# Reshaping a minibinder against a (2Fe-2S) ferredoxin domain

The surface this binder covers consists of several strands with exposed hydrophobic side chains, bordered by loops that carry lysine and arginine. It belongs to a (2Fe-2S) ferredoxin domain-containing protein from the Terrabacteria group.

Target sequence: METTIHSLPPGVATKRRVLAQVVVCSGCCCGRTDKGRPAIPLDWLKRTWKEKRLLKHVQLTISGCLGPCDIVNVVSIVTKHGDRWFGGITTEEPFTWLVEWAEATAALGEPDDLPAGLLPYEFQRFAE

The binder is a helical miniprotein of 64 residues that meets the target mainly through its first two helices.

Starting binder sequence: GELYFGVDEEELEDIVDFLFELARYSAELFRRQMRFLRRIYGEDFVEWFRENYPEVFRYFYLEQ

This is the structural model for those sequences.
């Protein structure tokens, strides 16, 4: 049964309407410049997310290894439309696209279309 | 502040709020996200959620 429940238990209240989660893989293989892997601008990303107050609407999660080490670096975007995965990210510009997407999503009040520049990086993550 | 699964309380509340947002759309979305959170934060998160939100856990995670 795939029905939507319209109400939550009376004692449960949400504080914010979180619309999405952006997951950035770091550790293991991702971001390991000491092993010759492309850098991830983690400090810039976290600072920018905070300065733009995006956490109220779009989560930024820095995760450990998520599995596909041979296609680093990897990010995932989770919305009401499911989870989408992007790998082979070797430059910083895709992270600016994530910030812009998160800003647009927050302003719209629901998930915006994904940045077109990310689509070439998309890969199919196996459902488990 | 206190840390829960490596995150502070505010972040934990946002994680739960997003789970509830997904649940509004379908149990499948909730279950996929819960399985994802289990991978990120471990079984301890799933058990914590079950203890704190048992009706939501039962309806969306266990029942089909």
């Amino acid at each position: 049964m795939e029905t939507t429940i319209h109400s939550l238990p009376p004692g449960v209240a949400t504080k914010r309407r979180v619309l999405a989660q952006v997951v950035v893989c770091s550790g293991c293989c991702c971001g390991r410049t000491d092993k010759g892997r492309p850098a991830i601008p983690l400090d810039w990303l976290k600072r920018t997310w905070k300065e733009k107050r995006l956490l109220k609407h779009v989560q930024l999660t820095i995760s450990g290894c998520l599995g596909p080490c041979d296609i680093v670096n990897v990010v995932s975007i989770v919305t009401k439309h499911g989870d989408r995965w992007f790998g082979g990210i070797t430059t910083e510009e895709p992270f600016t696209w994530l910030v812009e997407w998160a800003e647009a999503t927050a302003a719209l009040g629901e998930p915006d279309d994904l940045p077109a520049g990310l689509l070439p990086y998309e890969f199919q993550r196996f459902a488990e | 502040g206190e840390l829960y699964f490596g995150v502070d309380e505010e972040e934990l509340e946002d994680i739960v709020d997003f789970l509830f947002e997904l649940a509004r759309y379908s149990a499948e979305l909730f279950r996929r996200q819960m399985r994802f959170l289990r991978r990120i934060y471990g079984e301890d998160f799933v058990e914590w959620f079950r203890e704190n939100y048992p009706e939501v856990f039962r309806y969306f995670y266990l029942e089909q």

Every structure and binding outcome described here is computed rather than measured. Each variant is built from, and compared with, the best design so far, called the parent.

## Helix 1 and the target's N-terminal loop

The first variant puts glutamate in place of Asp17, glycine in place of Glu21 and isoleucine in place of Glu55. On helix 1, Asp17 rests against target Thr14 and hydrogen-bonds to the backbone of target Lys15 and Arg16, while Glu21 pairs with target Arg17. Glu55, on helix 4, grazes target Pro9. In our computational screen, the combination is predicted to weaken binding greatly. No reliable bound arrangement emerges. Glycine removes a salt bridge and tends to loosen helices, so it is a plausible contributor.

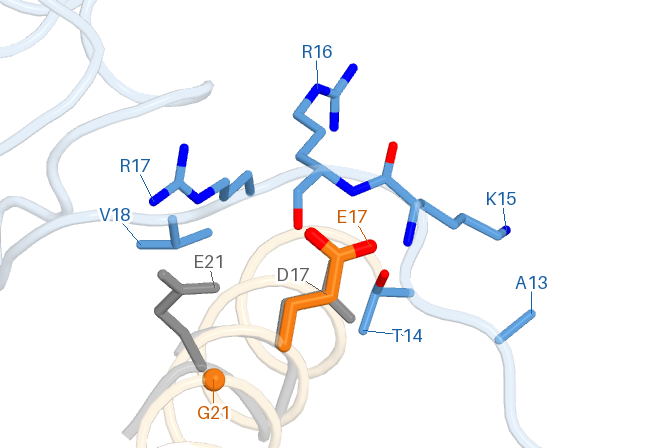
Glutamate in place of Asp17 and glycine in place of Glu21, overlaid on the parent's pose, with old side chains gray, new ones orange and target residues Ala13 to Val18 blue. In every panel, a dashed line is a polar contact in that particular model; the text goes by what most predictions agree on, which may be fewer bonds.

Next come tyrosine in place of Ile15, leucine in place of Phe18 and tryptophan in place of Leu29. Ile15 brushes target Gln59, and Leu29, on helix 2, leans on target Lys80. Phe18 sits in a patch formed by target Val18, Leu19, Ala20, Gln21, Val78 and Thr79. The predicted direction for binding is sharply downward, and the binder cannot be placed with confidence. Leucine may underfill the patch, although either enlarged side chain could also interfere.

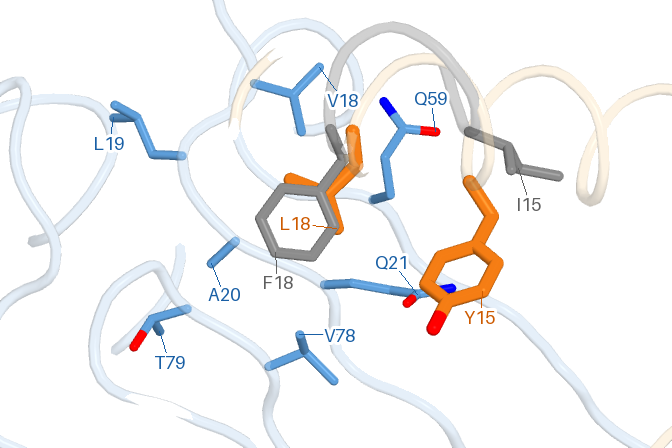
Leucine in place of Phe18 and tyrosine in place of Ile15, near target Val18, Gln59 and Val78.

Another variant has glutamate in place of Asp14, histidine in place of Phe20 and serine in place of Leu22. Asp14 forms a salt bridge with target Arg16 and touches target Val18 and Gln59. Phe20 covers target Leu8, Val12 and Thr14, and Leu22 meets target Lys80. In the model, these substitutions render the binder far less sticky. There is no trustworthy complex to inspect, but making two hydrophobic contacts polar is a possible cause.

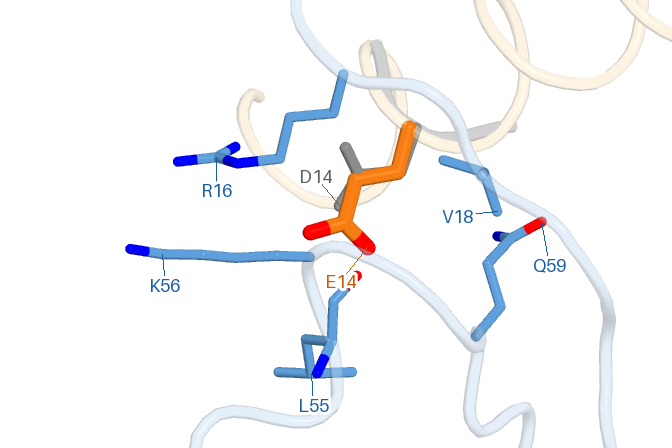
Glutamate in place of Asp14, overlaid on the parent's pose near target Arg16, Val18 and Gln59.

## Helix 2 and the target's strands

Now consider isoleucine in place of Arg39, with arginine in place of Glu51. Arg39, on helix 2, hydrogen-bonds to the backbone of target Leu66 and lies near the like charge of target Arg125. Glu51, on helix 3, has no lasting target contact. The predicted affinity comes out ahead, and this variant becomes the parent.

Ile39 nestles against target Leu66 and Phe126. Elsewhere, binder Phe36, Ile40 and Phe60 gain contacts with target Ser76, Val23 and Leu8, respectively. Trading charge repulsion for hydrophobic packing probably helps, though the effect cannot be separated from that of Arg51, which has no steady partner on the target.

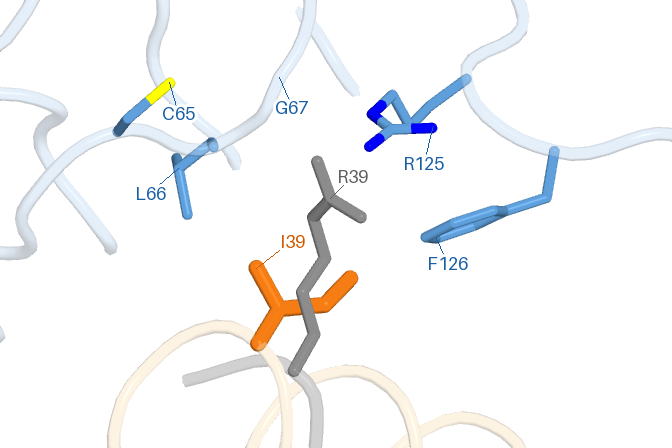
Isoleucine in place of Arg39, beside target Leu66, Arg125 and Phe126.

This parent receives tyrosine in place of both Phe18 and Phe36, and tryptophan in place of Tyr59. Phe18 occupies its strand patch, Phe36 lies on target Val23, Ser76, Val78 and Trp85, and Tyr59 skims target His6. The screen predicts much weaker binding and yields no dependable complex. Burying a hydroxyl without a hydrogen-bond partner is costly, which could apply to either new tyrosine.

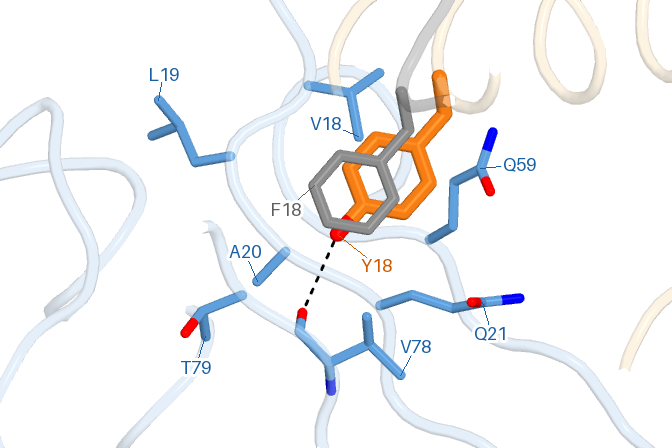
Tyrosine in place of Phe18, among target Val18, Ala20, Gln21 and Val78.

Lysine in place of Phe18 is then paired with tyrosine in place of Ile39, changing the residues on the strand patch and on target Leu66 and Phe126. Computed binding moves steeply downward, leaving the binder's position uncertain. Lysine would bring a charge onto a largely nonpolar surface, and tyrosine may be too bulky for the isoleucine's site.

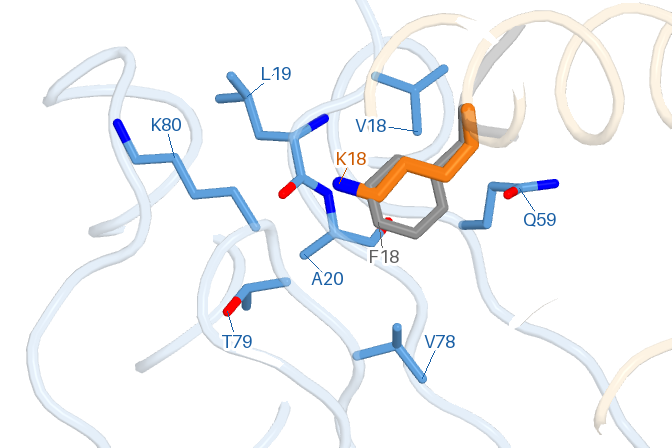
Lysine in place of Phe18, overlaid on the parent's pose near target Val18, Val78 and Lys80.

## The loops around target Thr14 and Lys80

One variant puts glutamate in place of each of Asp17, Ile39 and Val56. Asp17 hydrogen-bonds to target Thr14 and Lys15, Ile39 contacts target Leu66 and Phe126, and Val56 touches target Pro9 and Val12. As modelled, the binder becomes far less sticky and finds no convincing placement. Charging two hydrophobic contacts may well account for this.

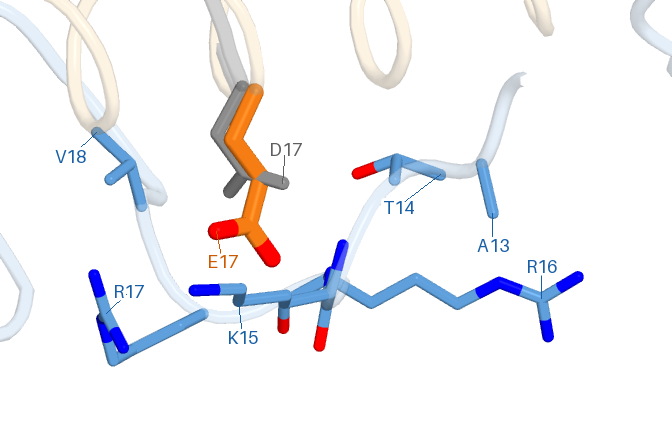
Glutamate in place of Asp17, overlaid on the parent's pose beside target Thr14, Lys15 and Arg16.

Glutamine in place of Asp17 changes that same loop contact on its own. The predicted affinity comes out about even with the parent's, so aspartate stays. Gln17 lies against target Thr14 and Lys15 and hydrogen-bonds to the backbone of target Lys15 and Arg16, while binder Tyr25 picks up target Thr3. A neutral amide can evidently serve this backbone, suggesting that the negative charge is dispensable.

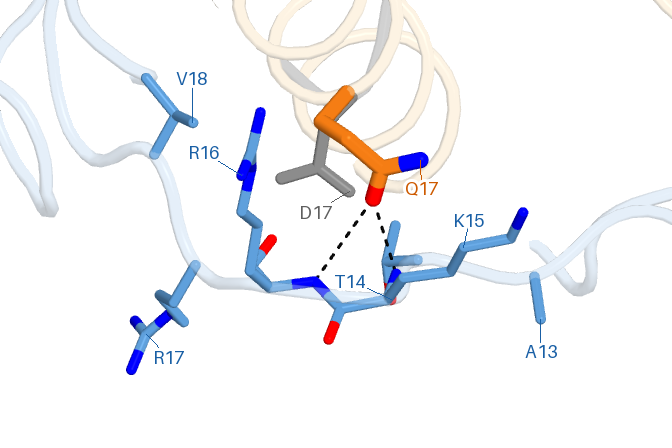
Glutamine in place of Asp17, beside target Thr14, Lys15 and Arg16.

Glutamate in place of Leu29 alters a side chain resting on target Lys80. In our screen, this is predicted to weaken binding. Glu29 only brushes target Thr79, Lys80 and Gly82, and binder Phe60 loses target Leu8. A nearby lysine does not guarantee a salt bridge: its long hydrocarbon stem is also a packing surface, which leucine seems to use better.

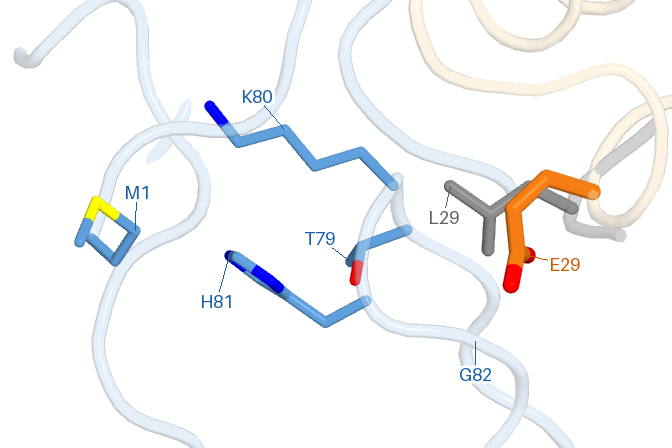
Glutamate in place of Leu29, near target Thr79, Lys80 and Gly82.

Larger aromatics follow: tryptophan in place of Phe18, tyrosine in place of Leu29 and phenylalanine in place of Ile40. The first two positions face the strand patch and target Lys80, while Ile40 contacts target Val23, Thr61 and Ser63. The predicted direction is strongly downward, with no credible bound structure. Crowding is a reasonable guess, but it cannot be assigned to one position.

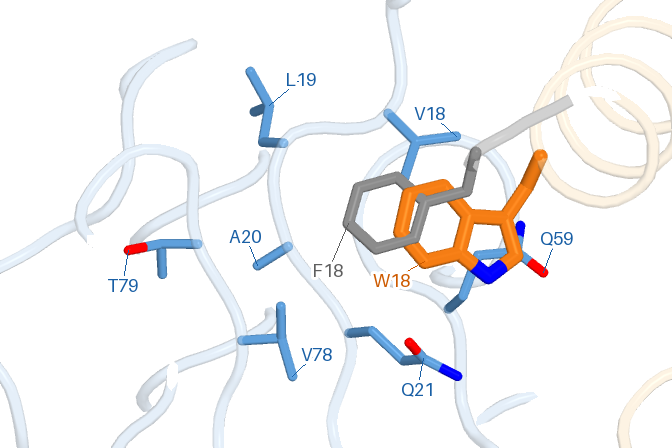
Tryptophan in place of Phe18, among target Val18, Gln21, Val78 and Thr79.

## Around target Gln59 and the interface rim

Arginine in place of Asp14 reverses a charge on helix 1. In the current parent, the aspartate forms a salt bridge with target Arg17 and touches target Val18 and Gln59. In the model, the substitution renders the binder far stickier, and it is carried forward.

Arg14 lies along target Arg16 and Leu55 and hydrogen-bonds to target Gln59. Binder Glu11 also gains a hydrogen bond to that glutamine, and binder Glu13 pairs with target Lys15, although binder Phe60 loses target Leu8. Charge alone would argue against arginine beside this basic loop. Its reach and hydrogen-bonding ability, along with the neighbors' new contacts, appear to outweigh the lost salt bridge.

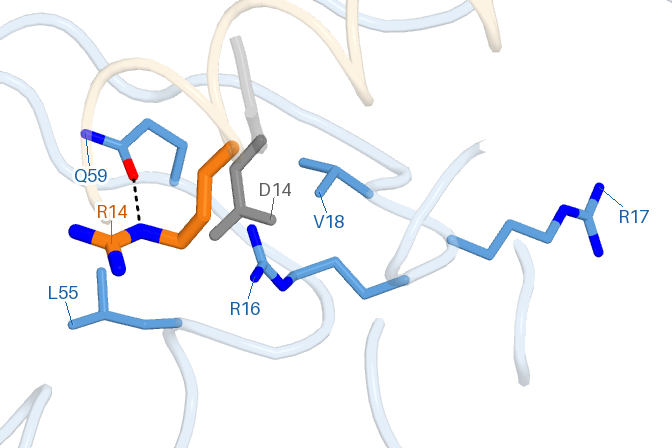
Arginine in place of Asp14, with target Arg16, Leu55 and Gln59.

The next variant carries arginine in place of both Glu11 and Tyr25, and tyrosine in place of Phe20. Glu11 bonds to target Gln59, and Phe20 covers target Leu8, Val12 and Thr14. Tyr25 touches target Ile5 and Lys80 and hydrogen-bonds to target Arg17. Computed affinity comes out far behind the parent's, and the complex is unresolved. Extra positive charge at these sites may be repelled by the target's basic loops.

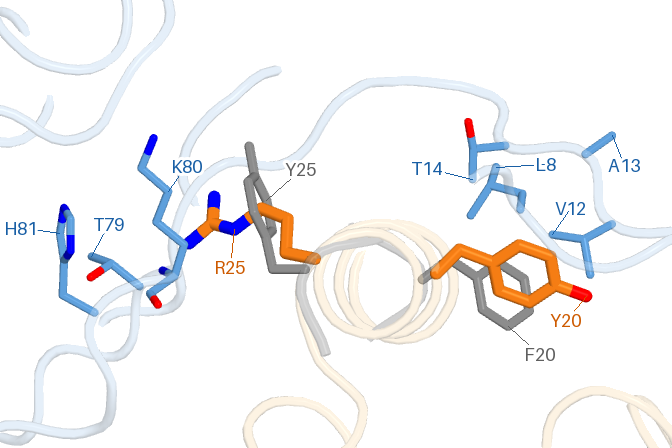
Arginine in place of Tyr25 and tyrosine in place of Phe20, overlaid on the parent's pose near target Leu8, Val12 and Lys80.

Glutamate in place of Tyr59 changes a helix 4 residue that just reaches target Pro9. This is predicted to leave binding essentially unchanged, and the parent is kept. Glu59 makes only glancing contact with target Ser7 and Pro9, consistent with a rim position that contributes little.

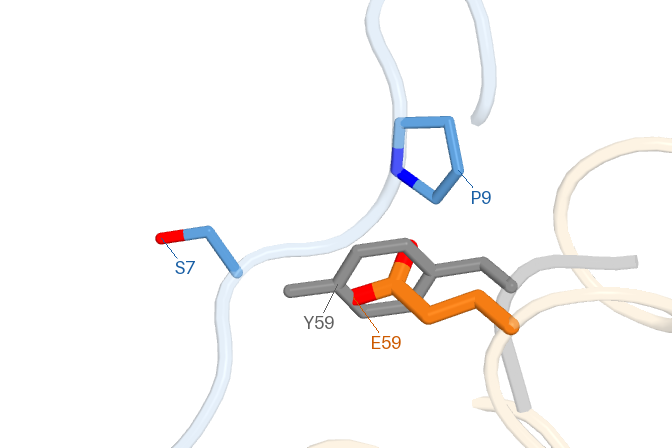
Glutamate in place of Tyr59, near target Ser7 and Pro9.

Aspartate in place of Arg14 arrives with tyrosine in place of Phe18 and serine in place of Tyr41. Arg14 engages target Arg16, Leu55 and Gln59, Phe18 fills the strand patch, and Tyr41 grazes target Thr61. Predicted binding heads sharply downward, without a reliable placement. Undoing the favorable arginine probably contributes, and the added hydroxyl at position 18 may compound the loss.

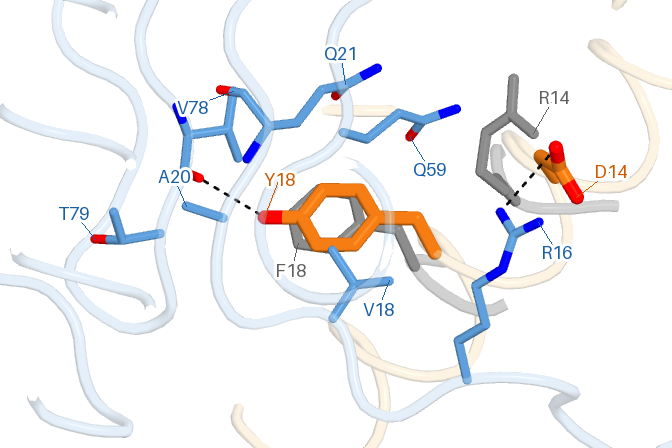
Tyrosine in place of Phe18 and aspartate in place of Arg14, near target Arg16, Val18 and Gln59.

Serine in place of both Ile15 and Leu37 is combined with glutamate in place of Leu29. Ile15 rests on target Gln59, Leu37 skims target Gln21, and Leu29 meets target Lys80. The modelled binder is less sticky. Ser15 hydrogen-bonds to target Gln59 and Glu29 to the backbone of target Gly82, while Ser37 has no steady contact. Binder Glu11 exchanges its hydrogen bond to target Gln59 for one involving backbone. The new polar contacts apparently do not repay the lost packing, in keeping with the result for Glu29 alone.

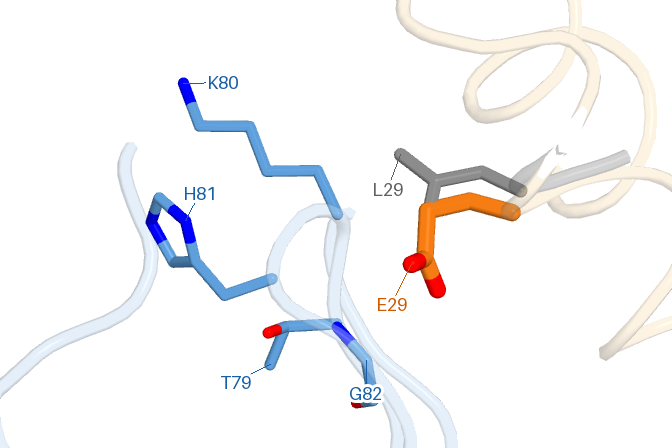
Glutamate in place of Leu29, beside target Lys80, His81 and Gly82.

Helix 1 then takes glutamine in place of Glu11, valine in place of Arg14 and methionine in place of Arg24. Glu11 and Arg14 both bond to target Gln59. Arg24 touches target Ile5, shares a backbone hydrogen bond with target His6 and sits near target Arg17. Set against the parent, predicted affinity comes out far behind.

Gln11 scarcely reaches target Gln59 and Leu60, and Val14 touches target Arg16, Val18 and Gln59 without hydrogen bonding. Met24 keeps the backbone bond and meets target Leu8. Binder Glu21 loses its salt bridge to target Arg17, and binder Leu22 leaves target Lys80. The lost hydrogen bonds to target Gln59 are a likely part of the cost.

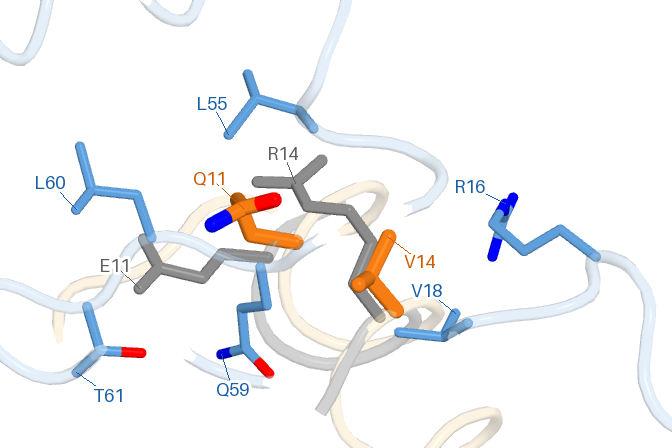
Valine in place of Arg14 and glutamine in place of Glu11, near target Arg16, Leu55 and Gln59.

## Across the strands, from target Trp85 to Val18

Leucine in place of both Phe20 and Phe36 comes with arginine in place of Glu2. Phe20 covers target Leu8, Val12 and Thr14, Phe36 lies on target Val23, Ser76, Val78 and Trp85, and Glu2 is in a loop with no regular target contact. In our screen, the set is predicted to strengthen binding, and all three substitutions pass into the parent.

Leu20 retains only target Thr14, Leu36 retains only target Trp85, and Arg2 stays unengaged. Binder Arg35, Ile39 and Ile40 gain packing with target Phe126, Leu66 and Thr61, respectively, while binder Glu11, Asp17 and Glu21 lose some. Smaller side chains may let helix 2 settle differently, but the contacts do not clearly explain the gain or identify its source.

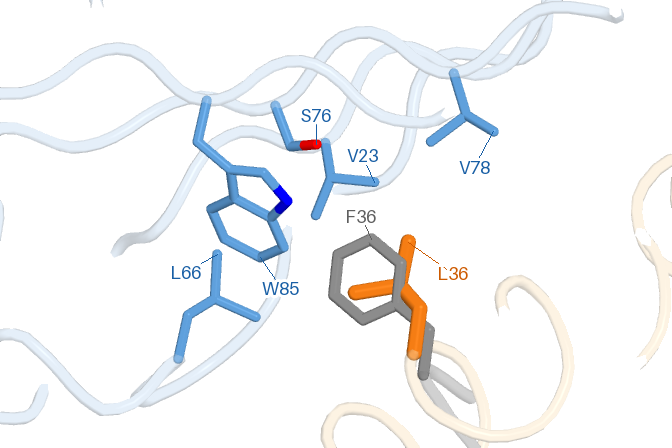
Leucine in place of Phe36, with target Val23, Val78 and Trp85.

Tyrosine in place of Asp17 replaces a residue that now touches target Thr14, bonds to the backbone of target Lys15 and Arg16, and forms a salt bridge with the latter. Predicted binding shows no clear movement, so the parent stands. Tyr17 spreads over target Thr14, Lys15, Arg16 and Val18 and keeps the bond to the lysine's backbone. Binder Glu21 pairs with target Arg17, and binder Arg14 shifts its packing from target Arg16 to Gln59. These gains and losses seem to cancel.

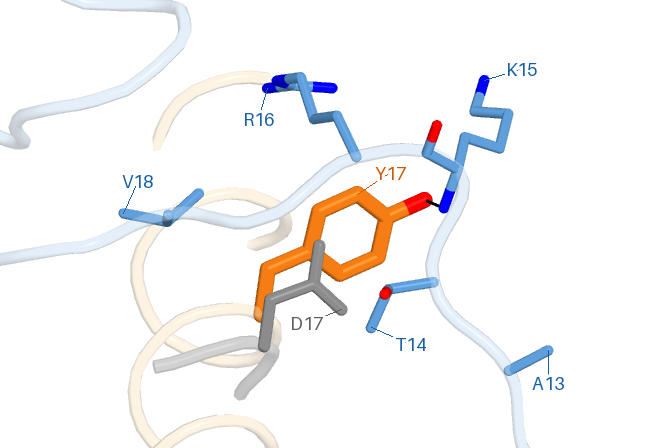
Tyrosine in place of Asp17, beside target Thr14, Lys15, Arg16 and Val18.

Another combination has leucine in place of Glu11, isoleucine in place of Phe18 and histidine in place of Leu29. The old residues contact target Gln59, the strand patch and target Lys80, respectively. In the model, these changes render the binder far less sticky.

Leu11 touches target Gln59 without a hydrogen bond, Ile18 reaches only target Val18 and Gln21, and His29 moves to target His81 and Gly82, bonding to the former's backbone. Some packing shifts elsewhere, and binder Asp17 loses its salt bridge. Incomplete coverage of the patch plausibly contributes, alongside the other changes.

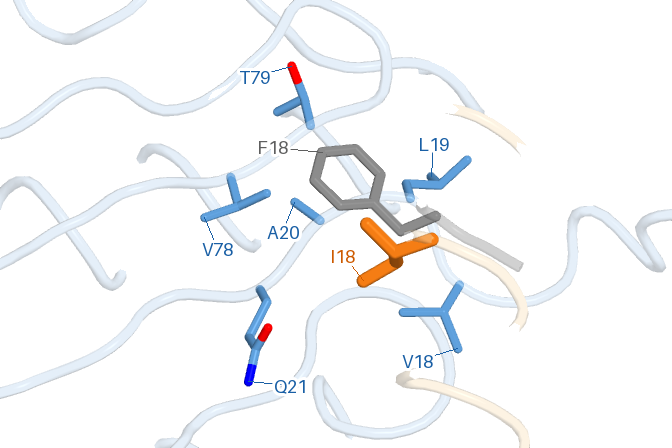
Isoleucine in place of Phe18, among target Val18, Gln21, Val78 and Thr79.

## The whole interface

The best design overall has arginine in place of Glu2, Asp14 and Glu51, leucine in place of Phe20 and Phe36, and isoleucine in place of Arg39. It is predicted to bind far better than the starting design, with a confidently modelled interface.

Final binder sequence: GRLYFGVDEEELERIVDFLLELARYSAELFRRQMRLLRIIYGEDFVEWFRRNYPEVFRYFYLEQ

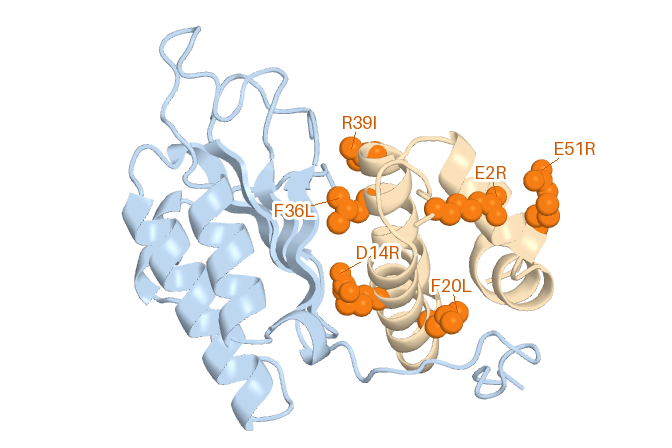
The final complex, with the target pale blue, the binder pale orange and side chains that differ from the start as orange spheres.

On binder helix 1, the predictions favor arginine at position 14, the only gain traced to a single substitution, with Glu11 joining it in hydrogen bonds to target Gln59. They also favor keeping Phe18 on the patch around target Val18 and Val78. Every variant replacing it fares much worse, although each carries other substitutions. Binder position 17 is more permissive, since aspartate, glutamine and tyrosine all reach the target's loop backbone with similar predicted binding.

On binder helix 2, the favored pattern is aliphatic: Leu29 against target Lys80, Leu36 against target Trp85, Ile39 against target Leu66 and Phe126, and Ile40 against target Val23, Thr61 and Ser63. Binder Arg32 and Arg35 add salt bridges where the target offers Asp83 and Glu128. The predictions argue against glutamate at binder position 29 and, less directly, against putting charge or extra bulk at the hydrophobic contacts or giving up the hydrogen bonds to target Gln59.